# Tuning an antibody Fv against a MarR family regulator

The target is a MarR family DNA-binding transcriptional regulator from Bacillota.

Target sequence: MHFIDKDSLYYMFLEIQKLHYNRSLLLLDEIGVYPGQPHLLFILNKMGGQSQKELAEKLNVKPSTITIMLKRMEKTNLVERKQDDKDQRISRVYITEEGRKICKRSKEILGILEEECFGNLSLEDKENLKRLFLQIRDNLKNNK

Starting Fv, numbered sequentially along each chain: VH: QITLKESGPTLVKPTQTLTLTCTVSGFSVTKRIMHWIRQPPGKALEWLGVIYHRGKKKYNAAFMSRLTITKDNSKNQVVLTMNNMDPVDTATYYCARFSLLLRSLDYWGQGTLVTVSS VL: DIQMTQSPSSLSASVGDRVTITCKASQDIDDDLAWYQQKPGKAPKLLIYDATTLQTGVPDRFSGSGYGTDFTFTISSLQPEDIATYFCQQLDWYSYTFGQGTKLEIK

Predicted complex (target, then binder):
């Protein structure tokens, strides 16, 4: 068992995840949404009606996570569910008009987050960071 | 209740630097985007600049060489500094709060008239 | 920068009249347009956001319409207290440009 060094890449990654989540929560609070909900709205706004399975796959999260998110988002009228006309066992999720407005607001807030996180980095550092992030993503995808 | 109040000098001589302070209550300047706008007497509103939650700024290109906007989080204030004032800068100066939800300026200060003359 | 062309620059109307003011954006701004009312000697007050949505507490005789580049502000039945200058503002671009204003007077 390893001790986690505060200067380790692993500890730094965990700290960044916590800080990012907390900052997202504070900024998104003004528009009444939780972290993660904007990405779900972006998918629906671009692709139209989606099943819960399709959303879980596109968001790369467990089905139980999507169920919780959709329950919250229905209560705030950001999405609605309709049963498929041809197969009543299939529920499809659609963005509402209120959801489209919040989707637009969310894009602005995520732009503010991006500026806060990366705005003081040089163009070269941003390009290096993008390359390294892609490598980390690929490492995690390949480890089942 | 939400209030915004501009304060500072009402008379400035040409070439001097103007400093105006917007003091807010009912919300934290750290949680909101703030704008400065001015209005020359009898003329249109003119957007000056914006300051984001943590101090990033954007300015009207016409003023960016002599305009600075900052936040003082401990005093819950937004500060406008404009260098090299000229008689054409005579205007009522407003601070306003930007609502991300409404995507508009939902609360304005009462404004302060600044006259630039010898 | 996006230019906002507001017309007319001034307008006289009688109590009870329908009043129409327009704004044109030099570029497509979707529905990122607000309308403000400024009474003499006062700060502007937000009336309409998202081009069409009334701010809370604004009488329903005020309305807004439009999308893209052409926007309209309407007072369905002019009241004496509606004497003011009205401004549009685009909020789609970083410049946050105002229209020139329309001064509304009672005949």
């Amino acid at each position: 068992m390893h001790f986690i060094d505060k200067d380790s890449l692993y500890y730094m990654f965990l700290e960044i995840q916590k800080l990012h989540y907390n900052r997202s929560l504070l900024l998104l609070d003004e528009i009444g949404v939780y972290p993660g909900q904007p990405h779900l709205l972006f998918i629906l706004n671009k692709m139209g009606g989606q099943s819960q399975k399709e959303l879980a796959e596109k968001l790369n999260v467990k089905p139980s996570t999507i169920t919780i998110m959709l329950k919250r988002m229905e209560k705030t009228n950001l999405v609605e569910r309709k049963q498929d006309d041809k197969d009543q066992r299939i529920s499809r999720v659609y963005i509402t008009e209120e959801g489209r407005k919040i989707c637009k607001r969310s894009k602005e807030i995520l732009g503010i987050l991006e500026e806060e996180c990366f705005g003081n980095l040089s163009l070269e550092d941003k390009e290096n960071l993008k390359r390294l992030f892609l490598q980390i993503r690929d490492n995690l995808k390949n480890n089942k | 209740q939400i209030t915004l109040k501009e304060s500072g000098p009402t008379l400035v001589k040409p070439t001097q630097t103007l400093t105006l302070t917007c003091t807010v209550s009912g919300f934290s300047v750290t949680k909101r985007i703030m704008h400065w706008i001015r209005q020359p007497p009898g003329k249109a509103l003119e957007w000056l600049g914006v300051i984001y939650h943590r101090g990033k700024k954007k300015y009207n290109a016409a003023f960016m060489s002599r305009l600075t906007i900052t936040k003082d989080n401990s005093k819950n204030q937004v500060v406008l500094t404009m260098n090299n004032m000229d008689p054409v800068d005579t205007a009522t100066y407003y601070c306003a709060r930007f609502s991300l939800l409404l995507r508009s300026l939902d609360y304005w200060g009462q404004g302060t008239l600044v006259t630039v003359s010898s | 920068d996006i230019q906002m062309t507001q017309s007319p620059s001034s307008l006289s109307a009688s109590v009870g009249d329908r009043v129409t003011i327009t704004c044109k954006a030099s570029q497509d701004i979707d529905d990122d347009l607000a309308w403000y009312q400024q009474k003499p000697g006062k700060a502007p007050k937000l009336l309409i956001y998202d081009a069409t949505t009334l701010q809370t507490g604004v009488p329903d005789r005020f309305s807004g319409s439009g999308y893209g580049t052409d926007f309209t502000f309407t007072i369905s039945s002019l009241q004496p207290e509606d004497i003011a200058t009205y401004f549009c503002q685009q909020l789609d671009w970083y410049s946050y440009t105002f229209g020139q204003g329309t001064k509304l007077e009672i005949k």

All structures and binding effects here are computed rather than measured, and may be mistaken.

## Step 1

Light Asp92, in CDR-L3, only grazes target Lys104. What would you expect light D92Y to do to the strength of binding, if anything?

Prediction: Probably strengthen it, so D92Y joins the running best. The tyrosine makes no lasting contact with the target, which leaves the gain unexplained.

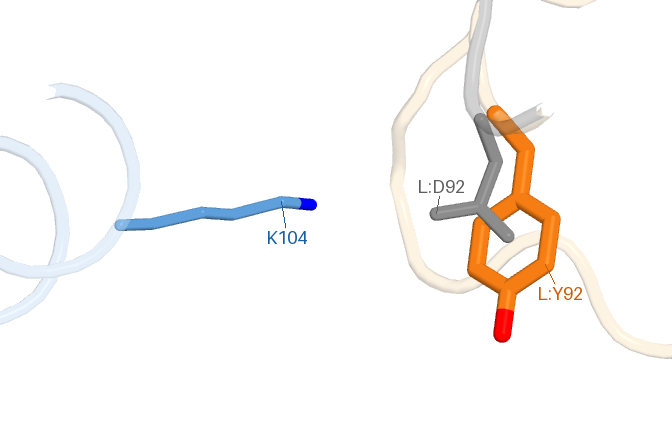
Light D92Y beside target Lys104, with the old side chain in gray, the new one in orange and the target in blue. Dashes in these pictures mark polar contacts in a single prediction; some don't hold up in repeat predictions, and the text doesn't count them.

## Step 2

Heavy Arg103, in CDR-H3, forms a salt bridge with target Glu108. Suppose someone swaps in heavy R103Y. Would that be an upgrade for binding?

Prediction: No, a downgrade, and the arginine stays. The tyrosine rests against target Arg105 and Glu108 and hydrogen-bonds to the latter, but a neutral hydroxyl is probably a poor substitute for a positive charge beside this carboxylate.

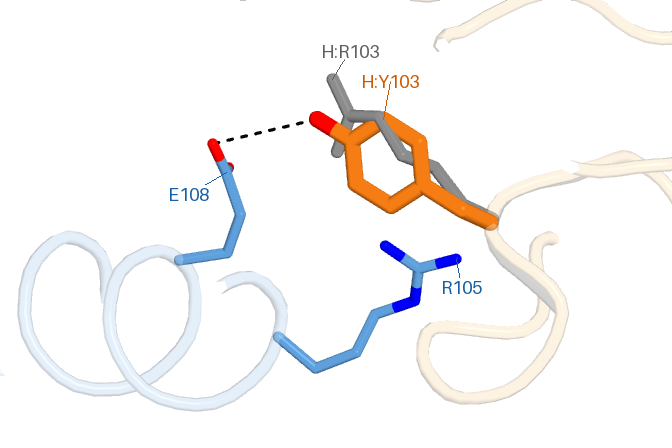
Heavy R103Y with target Arg105 and Glu108.

## Step 3

In CDR-H3, heavy Ser99 brushes target Glu30. Heavy Leu100 lies against target Glu30, Glu108, Ile109 and Ile112, with backbone hydrogen bonds to Glu30 and Arg105. Light Asp30, in CDR-L1, forms a salt bridge with target Lys104. Would heavy S99V + heavy L100V + light D30T make the binder better?

Prediction: Probably not; it looks far worse and is dropped. No reliable binding arrangement emerges. Valine may be too short to fill the leucine's place, and threonine cannot form a salt bridge, but no single mutation can be blamed.

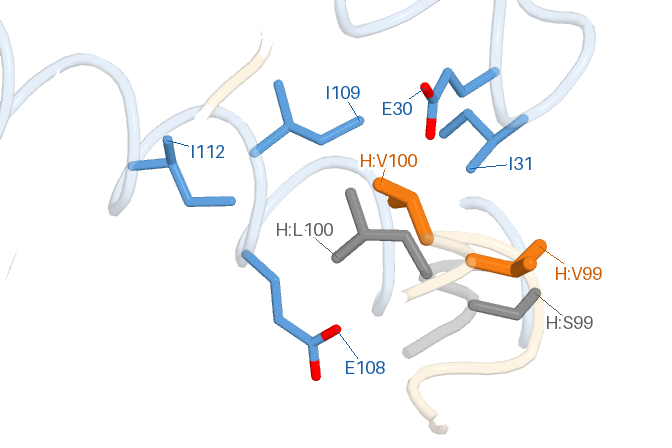
Heavy S99V + heavy L100V with target Glu30, Ile31, Glu108, Ile109 and Ile112.

## Step 4

Heavy Thr30, in CDR-H1, has no stable target contact, while heavy Lys56, in CDR-H2, forms a salt bridge with target Glu115. Heavy Leu101, in CDR-H3, sits against target Ile31 and makes a backbone hydrogen bond to target Arg105. Is binding weaker or stronger after heavy T30S + heavy K56Q + heavy L101R?

Prediction: Much weaker, so the running best stands. The Fv cannot be placed on the target with confidence. Losing a charge pair and putting a charge beside an isoleucine are both plausible causes, which this step cannot separate.

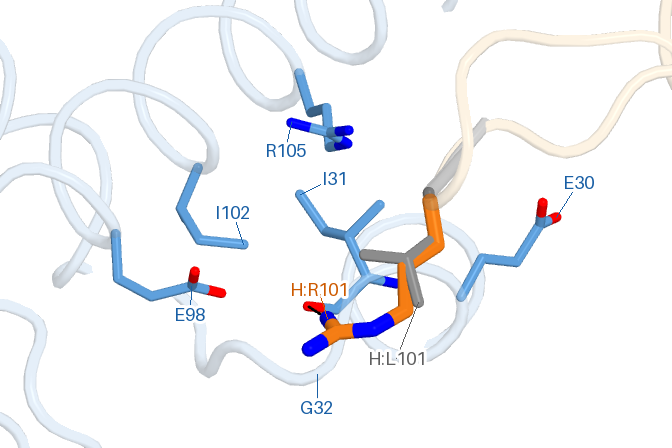
Heavy L101R with nearby target residues, including Glu30, Ile31, Ile102 and Arg105.

## Step 5

Light Asp50, in CDR-L2, forms a salt bridge with target Arg105. What change in predicted affinity results from light D50E?

Prediction: Predicted affinity falls sharply, and the aspartate is kept. The glutamate leans on target Arg105 and bridges to both it and Lys101, but light Asp30 loses its salt bridge to target Lys104. The extra methylene may shift the light chain's acids out of alignment with this basic patch, so conserving charge is no guarantee.

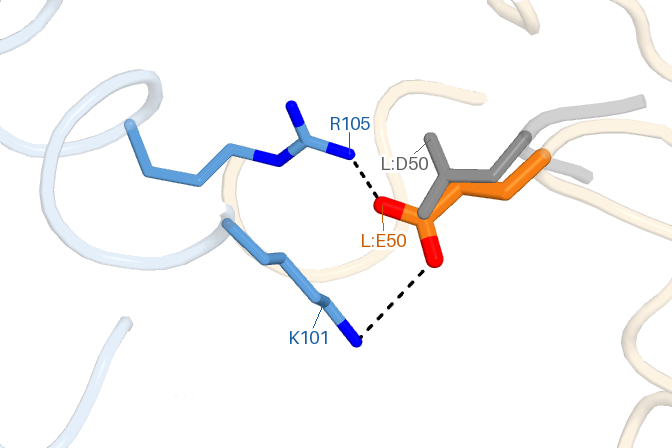
Light D50E with target Lys101 and Arg105.

## Step 6

Heavy Tyr52, in CDR-H2, rests on target Ile112. How does heavy Y52R alter the way the binder recognises the target?

Prediction: Recognition is expected to worsen, so the tyrosine remains. The arginine still touches target Ile112, and heavy Arg103 now lies near the similarly charged target Arg105. These contacts do not settle the cause, though an aromatic ring probably covers an isoleucine better than a flexible, charged chain does.

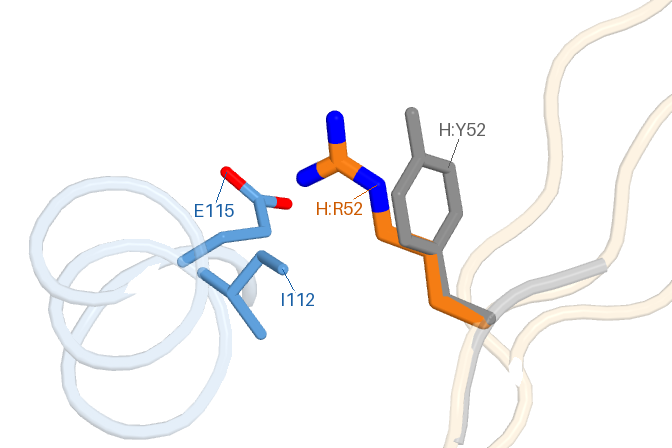
Heavy Y52R with target Ile112 and Glu115.

## Step 7

Heavy His53, in CDR-H2, nestles against target Leu27 and Ile112. Heavy Leu102, in CDR-H3, skims target Arg105, the salt-bridge partner of light Asp50. What would you expect heavy H53W + heavy L102Y + light D50E to do to binding?

Prediction: Probably weaken it greatly, and none is kept. The modelled complex is too uncertain to read. D50E is very costly alone in step 5 and may be enough to explain this, so the effect of the two larger rings is unknown.

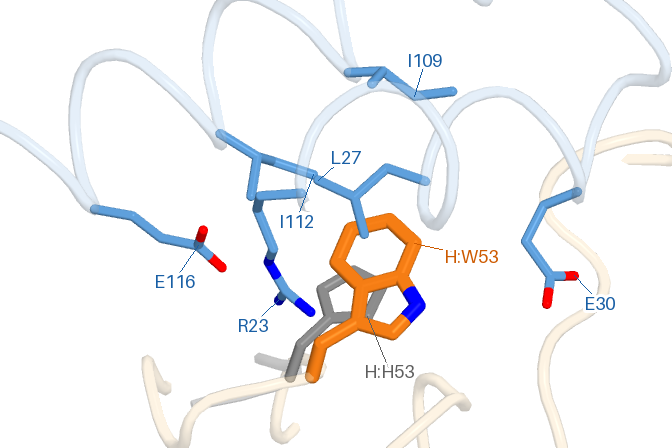
Heavy H53W with surrounding target residues, including Arg23, Leu27 and Ile112.

## Step 8

Heavy Lys31, in CDR-H1, and heavy Ser99 make only glancing contact with target Glu30, as heavy Leu102 does with target Arg105. Suppose someone introduces heavy K31E + heavy S99K + heavy L102T. Would that be an upgrade?

Prediction: No, a downgrade, leaving the running best as it is. The new glutamate and threonine remain marginal contacts, and the lysine finds no regular partner. Heavy His53 gains a hydrogen bond to target Glu30, but heavy Leu100 loses its backbone bond to that residue, and light Asp31 loses its salt bridge to target Lys104. Together, these peripheral mutations seem to disturb more central contacts.

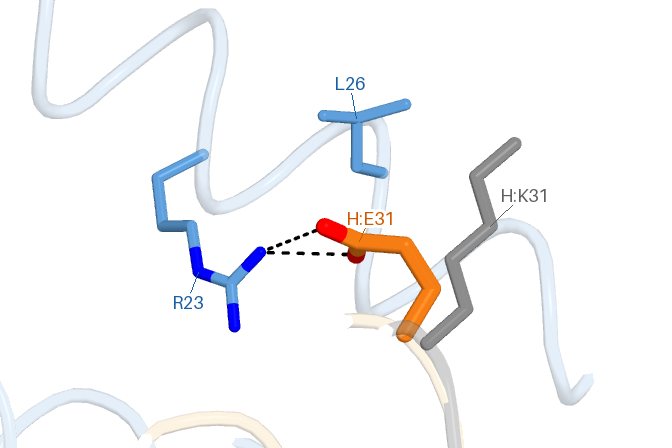
Heavy K31E with target Arg23 and Leu26.

## Step 9

Heavy Arg32, in CDR-H1, lies along target Glu30 and forms a salt bridge with it. Would heavy R32G make the binder better?

Prediction: Probably not; it looks far worse, and the arginine stays. This mutation alone leaves the Fv without a well-defined position on the target. The salt bridge is likely an anchor, although glycine may also loosen the loop.

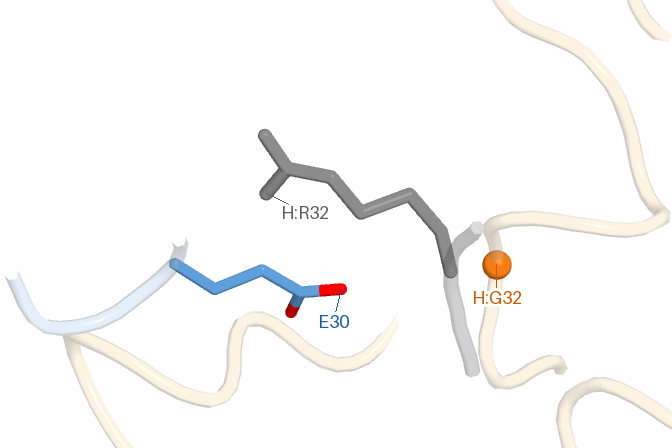
Heavy R32G with target Glu30.

## Step 10

Neither heavy Lys58, in CDR-H2, nor light Ser95, in CDR-L3, consistently touches the target. Light Asp30 pairs with target Lys104. Is affinity lower or higher after heavy K58Y + light D30E + light S95P?

Prediction: Computed affinity is higher, and all three enter the running best. Light Glu30 keeps the salt bridge, while the tyrosine and proline make no lasting target contact. The longer acid may reach the lysine more comfortably, or proline may steady its loop, but the contacts do not reveal which mutation helps.

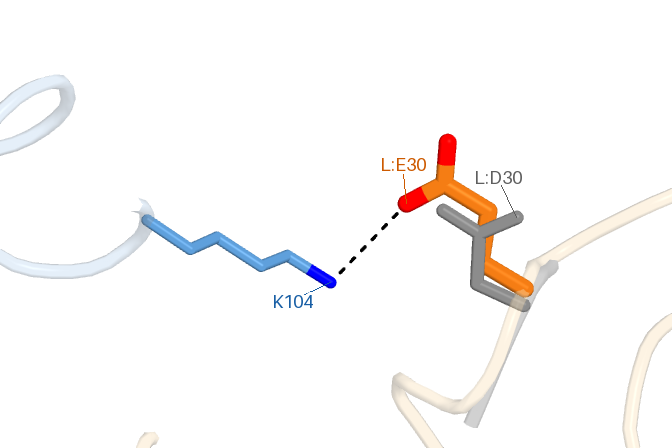
Light D30E with target Lys104.

## Step 11

Heavy Lys31 grazes target Glu30. Heavy Leu100 presses on target Glu30, Glu108 and Ile112, heavy Leu101 meets target Ile31, and both leucines make backbone hydrogen bonds to the target. How does predicted affinity respond to heavy K31R + heavy L100D + heavy L101F?

Prediction: It falls steeply, and the set is discarded. There is no trustworthy complex to inspect. Aspartate would bring a negative charge between two target glutamates and remove hydrophobic contact, a plausible cause, though the other mutations may contribute.

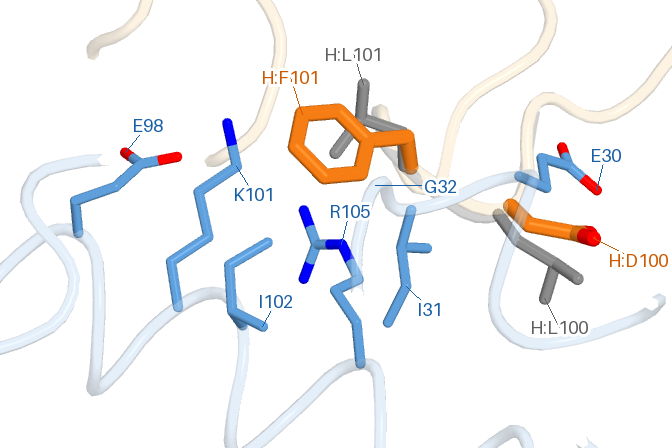
Heavy L100D + heavy L101F laid onto the earlier design's pose, with target residues including Glu30, Ile31 and Arg105.

## Step 12

Heavy His53 still contacts target Leu27 and Ile112. How does heavy H53F alter recognition of the target?

Prediction: Modelled recognition worsens, so the histidine is retained. Phenylalanine touches the same two residues, but heavy Arg32 no longer packs against target Glu30, nor heavy Leu100 against target Ile112. The larger ring may crowd its neighbours, which would also fit the tryptophan variant in step 7.

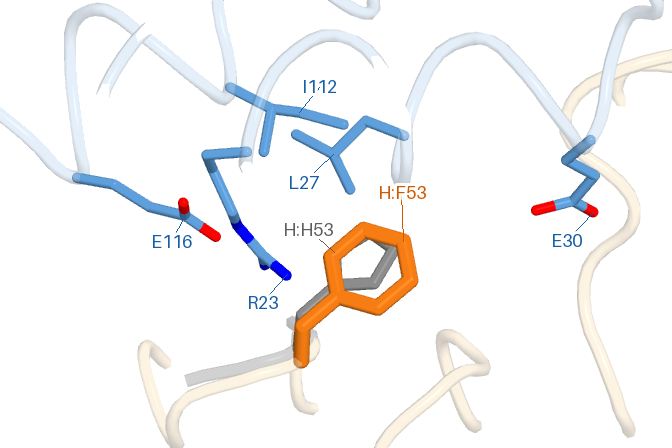
Heavy H53F with target Arg23, Leu27, Glu30, Ile112 and Glu116.

## Step 13

Heavy Phe98, in CDR-H3, only just reaches target Glu30 and Glu108. What, if anything, would you expect heavy F98Y to do to binding?

Prediction: Probably strengthen it, and F98Y joins the running best. The tyrosine settles against target Glu108 and hydrogen-bonds to it. The added hydroxyl, a good donor for a carboxylate, apparently outweighs two possible costs: heavy Leu100 loses its backbone bond to target Arg105, and heavy Arg103, now touching target Lys104, sits near the positive charges of both Lys104 and Arg105.

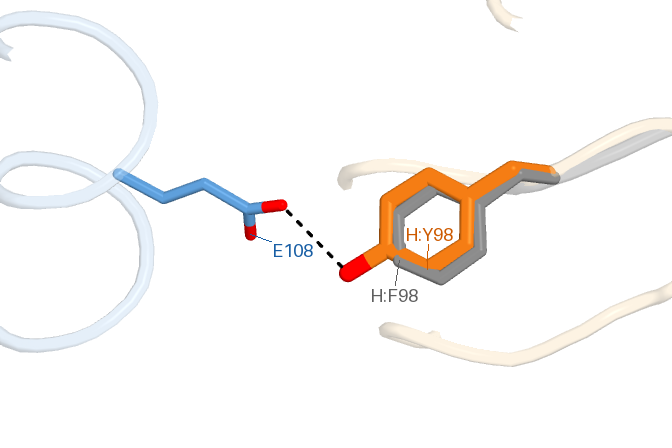
Heavy F98Y with target Glu108.

## Step 14

Heavy Ser99 brushes target Glu30, while light Glu30 and light Asp50 form salt bridges with target Lys104 and Arg105, respectively. Suppose someone makes heavy S99R + light E30L + light D50I. Would that be an upgrade for binding?

Prediction: No, a large downgrade, and it is not carried forward. No convincing binding mode is found. Replacing two acids with hydrocarbons probably deprives the basic patch of partners, and the arginine may crowd CDR-H3, but their shares are unknown.

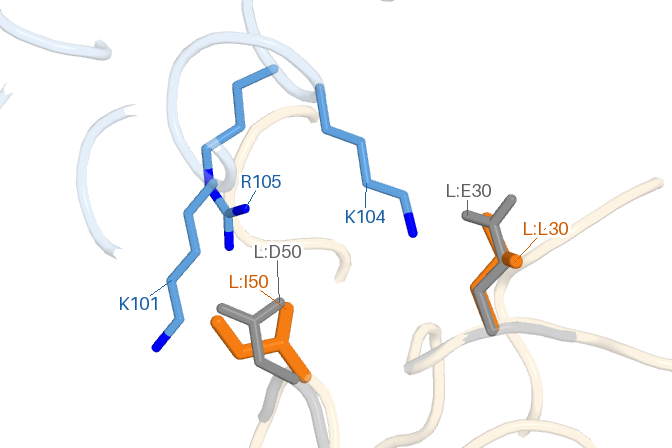
Light E30L + light D50I laid onto the earlier design's pose, with target Lys101, Lys104 and Arg105.

## The resulting design

The overall best carries heavy K58Y + heavy F98Y + light D30E + light D92Y + light S95P. It is predicted to bind far better than the starting Fv, and its interface is modelled with confidence.

Its sequence: VH: QITLKESGPTLVKPTQTLTLTCTVSGFSVTKRIMHWIRQPPGKALEWLGVIYHRGKKYYNAAFMSRLTITKDNSKNQVVLTMNNMDPVDTATYYCARYSLLLRSLDYWGQGTLVTVSS VL: DIQMTQSPSSLSASVGDRVTITCKASQDIEDDLAWYQQKPGKAPKLLIYDATTLQTGVPDRFSGSGYGTDFTFTISSLQPEDIATYFCQQLYWYPYTFGQGTKLEIK

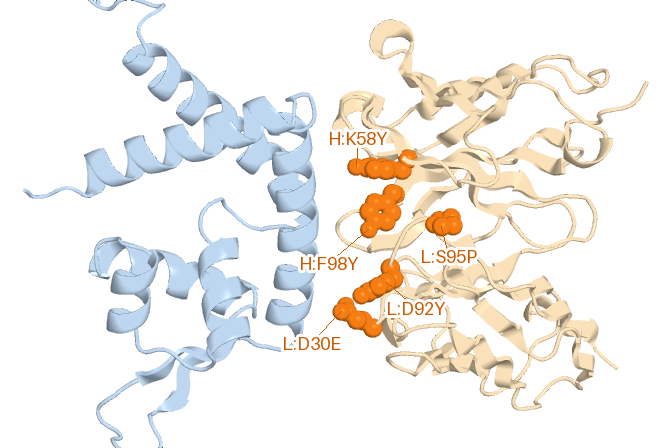
The whole final complex, with the target in pale blue, the binder in pale orange and the side chains that differ from the start as orange spheres.

## What this target wants from a binder

The predictions favor matching the charges on this helical surface. Heavy Arg32, Lys56 and Arg103 pair with target Glu30, Glu115 and Glu108, respectively, and single mutations support keeping both arginines. Heavy Tyr98 gives target Glu108 a further hydrogen bond. The light chain supplies the acids: its Glu30, Asp31 and Asp32 meet target Lys104, and its Asp50, much preferred to glutamate, meets target Arg105. Nearby, light Thr53 hydrogen-bonds to target Lys101.

Over the hydrophobic patch of target Leu27, Ile31, Ile109 and Ile112, the predictions favor the rings of heavy Tyr52 and His53, along with heavy Leu100 and Leu101, whose backbones also bond to the target. The case for the leucines rests on their contacts and on combined mutations only.

The predictions argue against removing salt bridges, putting charges on the hydrophobic patch, or enlarging heavy His53 or light Asp50. Even a conservative mutation needs judging across the whole interface, because it can keep its own contacts while its neighbours lose theirs.